Engineer: The target is a DUF6593 domain-containing protein from an unclassified Peniophora, possibly just one domain of it: MELYSTHSDVSKTELVNNTGAIVYRITTELHLSKSKTTVTRFESEDDKSDGQQPVVIAEIVWHHFDDDEITFRGQQREAQSFCPNHGMMADRREFTGTSGRAYYWTESTLHTTDGVEAARWHNRSHGIFNGHPHKAYLFIADVEIVNDLDEIILVMVYHFTKMSEEVENVAVVLPAGVEPSKTD

The starting design is a 63-residue minibinder: SEELKDLKEFIPVVEKRYNKIVAAGSPNTLIDLIKMAIKATAIFIKYTRIKIKEKKKELGLPN

Folding the sequences together gives this model.
Amino acid sequence: MELYSTHSDVSKTELVNNTGAIVYRITTELHLSKSKTTVTRFESEDDKSDGQQPVVIAEIVWHHFDDDEITFRGQQREAQSFCPNHGMMADRREFTGTSGRAYYWTESTLHTTDGVEAARWHNRSHGIFNGHPHKAYLFIADVEIVNDLDEIILVMVYHFTKMSEEVENVAVVLPAGVEPSKTD
Amino acid sequence: SEELKDLKEFIPVVEKRYNKIVAAGSPNTLIDLIKMAIKATAIFIKYTRIKIKEKKKELGLPN
Repeated sequence: MELYSTHSDVSKTELVNNTGAIVYRITTELHLSKSKTTVTRFESEDDKSDGQQPVVIAEIVWHHFDDDEITFRGQQREAQSFCPNHGMMADRREFTGTSGRAYYWTESTLHTTDGVEAARWHNRSHGIFNGHPHKAYLFIADVEIVNDLDEIILVMVYHFTKMSEEVENVAVVLPAGVEPSKTD
Repeated sequence: SEELKDLKEFIPVVEKRYNKIVAAGSPNTLIDLIKMAIKATAIFIKYTRIKIKEKKKELGLPN
């Protein structure tokens, strides 16, 4: 199953299915004191996407000096509690889906905890050789994870945003200040 | 304006962090204050760049 992204920035995009119907919309409000990302799901599996009733399933509040906050289906938690970052290099973003299944994001891939690749994000086009141009998309290899798709998308947006911030912050003079997710 | 409101709300966020670092009283207090100042500057620069880019797009100007 594929979800195609209308934009490269996962914090400001729509994810559409093979019929072109919007399944998720991710929006971000930028403010200097904090920012907010909203994940909205469209009930479009049966019908066309126009006139669909959107449901806000999650919000991320990005803080500069405090832990980020994630609200999922009305329940607010610290991001370190919701999707802790683990591994020797802090390179695995772990979480548990509503089904009780455990996952982790590492780079562009989603794994079950036994290490099986369950989904993969494909960046826009690299048709240098035998590749074809394409939009960015999420490939879902295991249909059983679709029950946890809301959490998978939420954590994907968080994970990719945090990786992007870490790259930008490492380019600053003081790299040690680039990990704001630490809890005090 | 919106930018002025954002700046007014940012000041107490930085002050809260300053007060937390000073209250901790660790041997690294000065280093932590310098890191905070650099981060706050980087945040402001990124915000300003994004706001300028948004204004250029609104006016139909090139990036």

Where do they meet?

Analyst: Mainly at two target loop segments, Leu30 to Lys34 and His64 to Asp66, with the target's helical Glu168 also involved. The binder presents two helices to this site. All structures and binding outcomes here are computed, not measured.

Engineer: Does Leu7Tyr, in the binder's first helix, damage the interface?

Analyst: No, predicted binding holds. Leu7 only grazes target Leu32, while the larger tyrosine rests against it. That closer contact brings no clear benefit, so the starting design remains the running best.

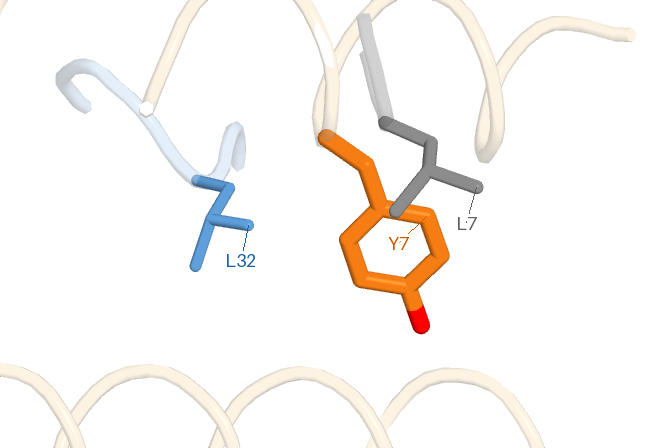
Leu7Tyr beside target Leu32, with the old side chain gray, the new one orange and target residues blue. Here and below, any dashes link polar atoms that lie close in one sampled model; the description keeps to bonds found in a majority of the models.

Engineer: Are Glu9Asp and Arg17Gln together likely to make the binder stickier?

Analyst: Yes, likely stickier. Both sit in the first helix. The shorter acid at 9 still just brushes target Ser33, and neutral Gln17 lies against target Phe65 as the arginine does. These contacts don't explain the gain or single out either edit. Both carry forward in the new running best.

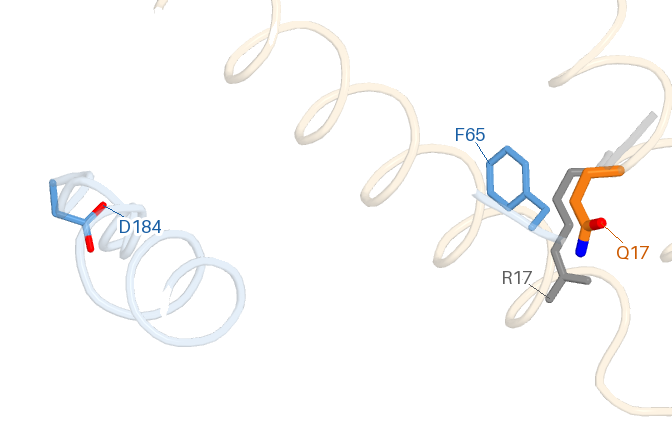
Arg17Gln with target Phe65 and Asp184.

Engineer: Do Lys39Arg and Ile43Tyr, in the second helix, weaken or strengthen binding?

Analyst: They weaken predicted binding sharply. Arg39 keeps the lysine's hydrogen bond to the target's His64 backbone and its contact with Phe65, adding a salt bridge to target Glu165. Tyr43 keeps the isoleucine's contact with His64, reaches target Leu32, and hydrogen-bonds to the target's Ser35 and His31 backbone. The added contacts don't account for the loss. Perhaps the bulkier pair fits poorly, and neither edit is kept.

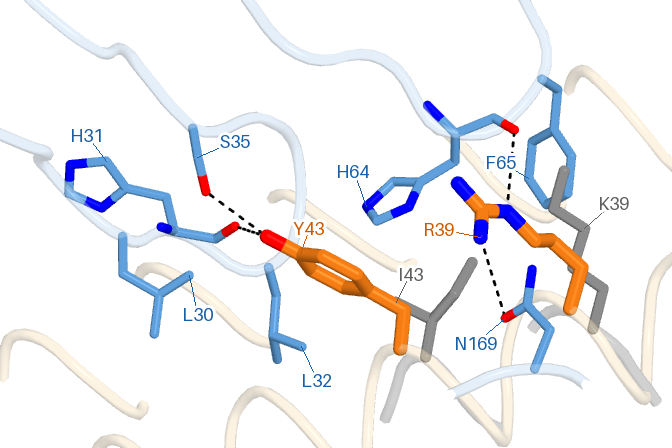
Lys39Arg and Ile43Tyr amid target residues including His31, Leu32, Ser35, His64 and Phe65.

Engineer: Does the variant with Asp9His and Lys39Glu gain or lose affinity against the running best?

Analyst: It is predicted to lose a great deal, and has no reliable bound arrangement. Asp9 hardly reaches target Ser33, whereas Lys39 donates a hydrogen bond to the target's His64 backbone. Glutamate cannot normally donate that bond and reverses the charge. That is a plausible cause, though the histidine may contribute. Both edits are dropped.

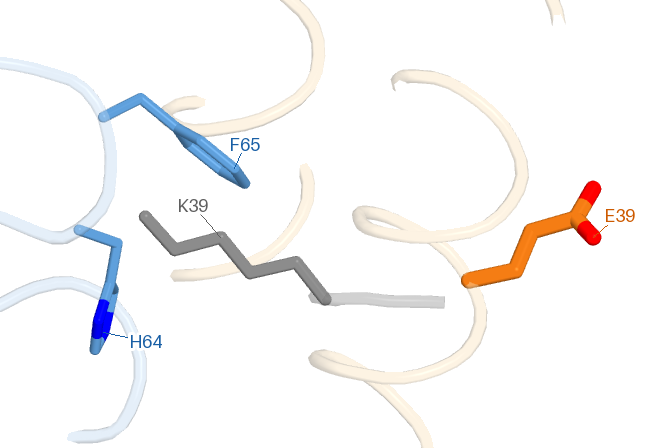
Lys39Glu near target His64 and Phe65, with the variant laid onto the earlier design's pose.

Engineer: Would Ile43Gln with Lys46Asn harm the interface?

Analyst: Yes, binding likely suffers. In the second helix, Gln43 still meets target His64, but with a polar side chain replacing a hydrophobic one. Short, neutral Asn46 gives up the lysine's salt bridge to target Glu168. Elsewhere, binder Phe10 gains contact with His64, while binder Lys16 loses its salt bridge to target Asp66. The cost can't be assigned to one edit, and the running best stands.

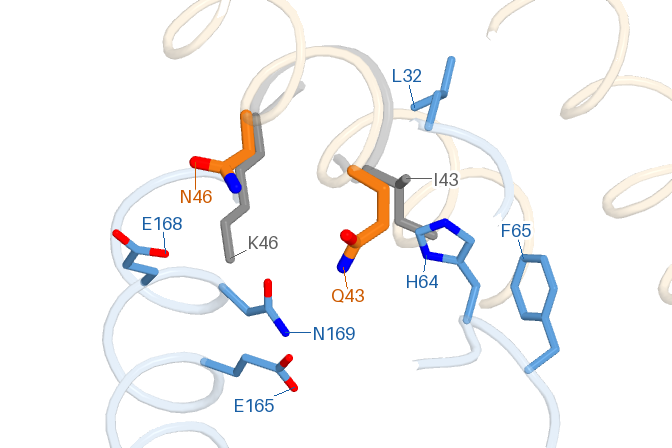
Ile43Gln and Lys46Asn with target residues including His64 and Glu168.

Engineer: Should Lys46Arg with Ile50Leu make it stickier?

Analyst: No, binding is likely unchanged. Arginine preserves the positive charge and the salt bridge to target Glu168. Leucine, a turn further along the second helix, covers target Leu30 as isoleucine does, and binder Lys51 now touches Leu30 too. Similar chemistry seems to do a similar job, and neither edit is adopted.

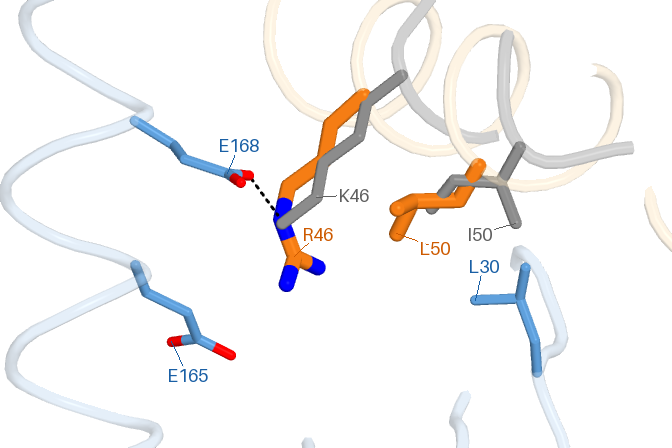
Lys46Arg and Ile50Leu with target Leu30, Glu165 and Glu168.

Engineer: Does Pro12Lys strengthen or weaken binding?

Analyst: It strengthens predicted binding. Neither residue at 12 makes lasting contact with the target, so the effect looks indirect. Proline lacks the backbone hydrogen that a helix uses for bonding, and replacing it may let the first helix settle differently. Binder Asp6 trades its hydrogen bond to target His31 for bonds to the backbone of target Leu32 and Ser33, and also nestles against Leu32. Binder Val13 loses touch with Ser33. This variant becomes the running best.

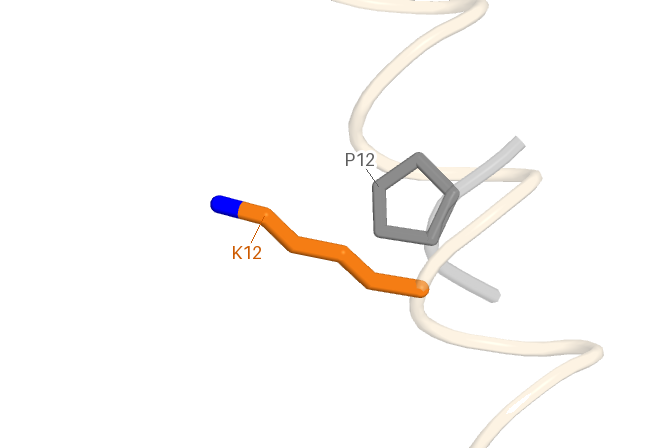
Pro12Lys, with no target residue close enough to be drawn.

Engineer: With Asp6Glu and Lys39Tyr, is affinity gained or lost?

Analyst: The prediction is a heavy loss, with no trustworthy placement on the target. In the running best, Asp6 and Lys39 each hydrogen-bond to the backbone of a different target loop. Glutamate's extra length could misplace the acid at Leu32 and Ser33, while tyrosine puts a rigid ring where a flexible amine reaches His64. Either could be responsible, and both are discarded.

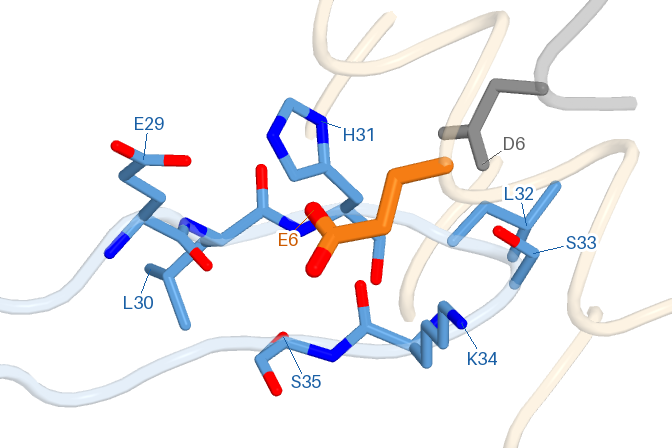
Asp6Glu beside target Glu29 through Ser35, with the variant laid onto the earlier design's pose.

Engineer: Does Val14Leu damage the interface?

Analyst: Yes, predicted binding suffers badly, and the complex has no dependable arrangement. Val14, in the first helix, only skims target Phe65, so its contact says little about why. The longer leucine may crowd that ring or disturb how the binder's helices fit together. Valine stays.

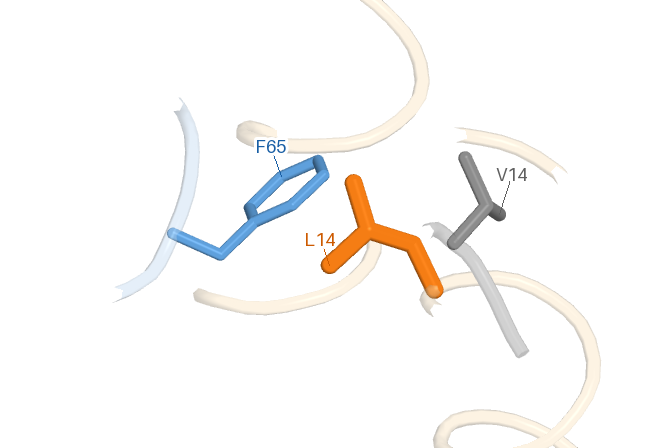
Val14Leu near target Phe65, with the variant laid onto the earlier design's pose.

Engineer: Are Phe10Asp and Gln17Asn likely to make the binder stickier?

Analyst: No, likely far less sticky, with no convincing bound structure. Phe10 spans both target loops, touching Leu32, Ser33 and His64, and Gln17 leans on target Phe65. Aspartate replaces a broad hydrophobic ring with a small charge, and asparagine shortens the reach at 17. I suspect the lost ring, but this pair can't establish that. Neither edit is kept.

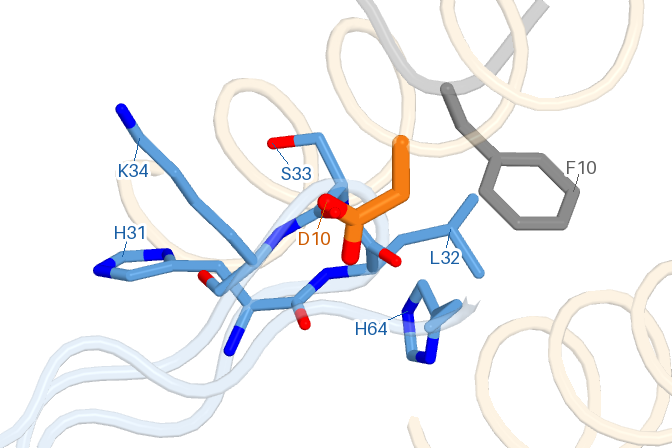
Phe10Asp near target His31 through Lys34 and His64, with the variant laid onto the earlier design's pose.

Engineer: Do Leu7Trp and Val13Ile weaken or strengthen binding?

Analyst: They strengthen it in the prediction. In the first helix, tryptophan lies against target Leu32, which leucine scarcely reaches. Ile13 keeps valine's contact with target Phe65 and extends to target Ser33 and Lys34. Better hydrophobic filling may outweigh the accompanying loss of the salt bridge between binder Lys16 and target Asp66. Tyrosine at 7 also reaches Leu32 without a gain, so that contact alone may not be the reason. Both edits enter the running best.

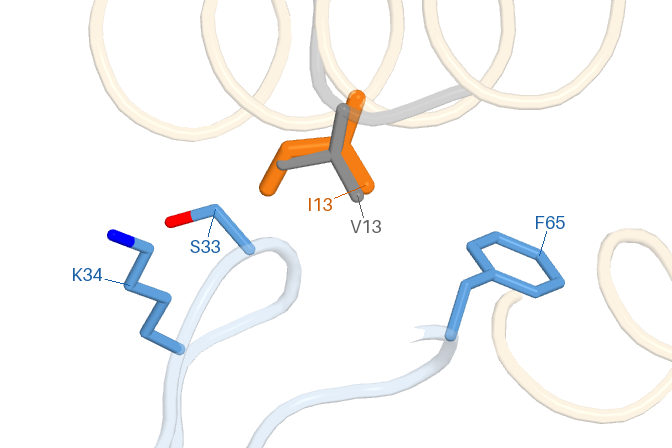
Val13Ile with target Ser33, Lys34 and Phe65.

Engineer: Does the variant with Lys46Gly and Ile50Val gain or lose affinity?

Analyst: Neither; predicted affinity is conserved. By now Lys46 only grazes target Glu168, so glycine has little contact to forfeit. The smaller Val50 still meets target Leu30. This end of the second helix appears tolerant, and the running best is unchanged.

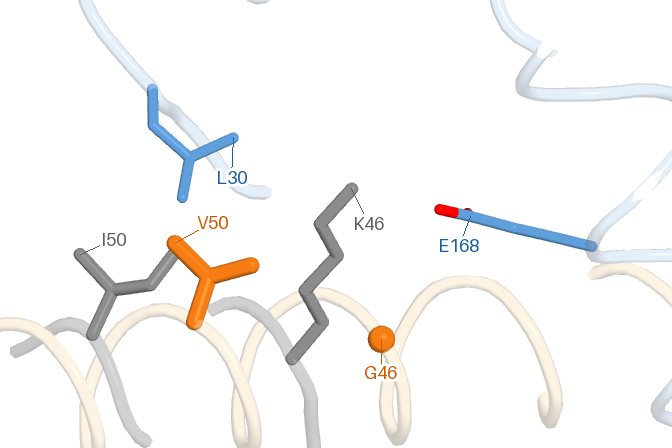
Lys46Gly and Ile50Val with target Leu30 and Glu168.

Engineer: Would Phe10Tyr hurt the interface?

Analyst: No, binding likely holds. Tyrosine keeps the aromatic ring and the same contacts with target Leu32, Ser33 and His64. Its hydroxyl brings no evident advantage, so the running best keeps phenylalanine.

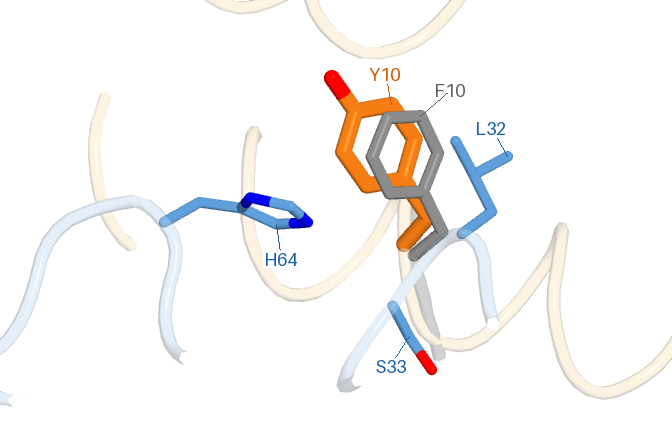
Phe10Tyr with target Leu32, Ser33 and His64.

Engineer: Is Phe10Asn likely to make the binder stickier?

Analyst: No, it is expected to be much less sticky, and its position on the target becomes uncertain. Asparagine is uncharged, so this loss needs no added charge. Taken with the tyrosine and aspartate variants, it suggests that position 10 needs a large ring to bridge target Leu32 and His64. The edit is dropped.

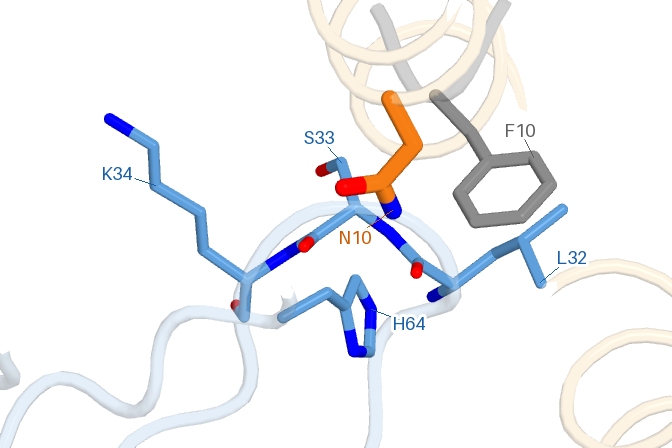
Phe10Asn near target Leu32, Ser33, Lys34 and His64, with the variant laid onto the earlier design's pose.

Engineer: Do Phe10Tyr and Val14Leu together strengthen or weaken binding?

Analyst: They greatly weaken predicted binding, leaving no credible bound arrangement. Tyrosine alone preserves the ring's contacts with both target loops, whereas leucine alone, replacing the valine at the edge of target Phe65, is severely disruptive in an earlier design. Val14Leu is therefore the probable cause. Neither edit carries forward.

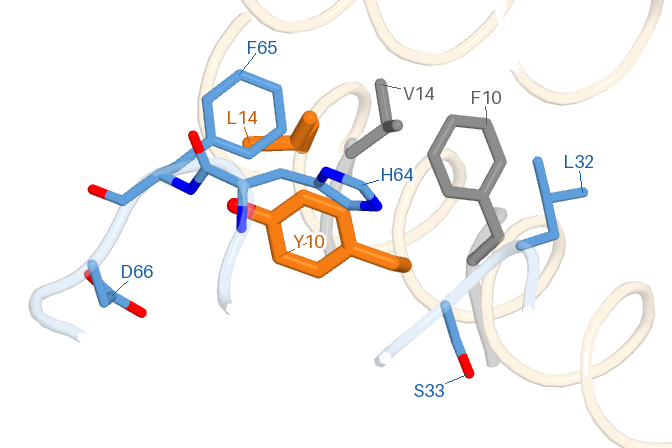
Phe10Tyr and Val14Leu near target Leu32, Ser33, His64, Phe65 and Asp66, with the variant laid onto the earlier design's pose.

Engineer: Which design is best overall?

Analyst: The one carrying Leu7Trp, Glu9Asp, Pro12Lys, Val13Ile and Arg17Gln, all in the first helix. It is predicted to bind far better than the start, with a confidently modelled interface: SEELKDWKDFIKIVEKQYNKIVAAGSPNTLIDLIKMAIKATAIFIKYTRIKIKEKKKELGLPN

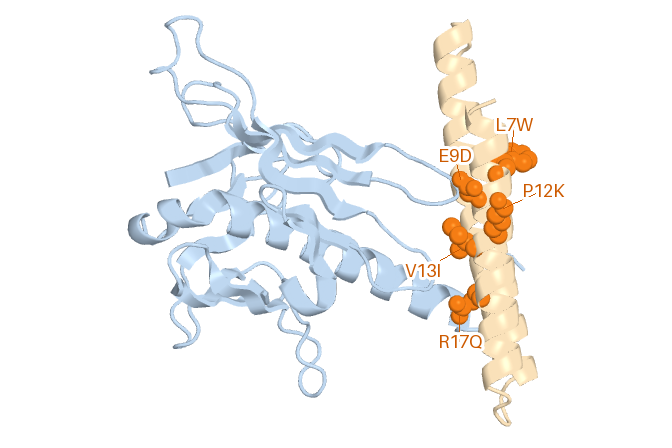
The whole final complex, with the target pale blue, the binder pale orange and side chains that differ from the start as orange spheres.

Engineer: What does this target want from a binder?

Analyst: The predictions favor hydrophobic cover over its two loops, with hydrogen bonds to their backbone. Binder position 10 needs an aromatic ring, phenylalanine or tyrosine. Binder Trp7, Phe44 and Tyr47 gather around target Leu32, while binder Ile13, Gln17 and Met36 meet target Phe65, and binder Ile43 meets target His64. Binder Asp6 and Lys39 supply the backbone bonds and seem worth keeping, as does Ile43, though each is only changed alongside another edit. Binder Lys20 adds a salt bridge to target Asp66.

Binder position 46 appears flexible in the final design, and 50 accepts isoleucine, leucine or valine against target Leu30. The predictions argue against proline at 12, leucine at 14, small polar residues at 10, and the bulky pairing of Arg39 with Tyr43, despite its extra hydrogen bonds and salt bridge.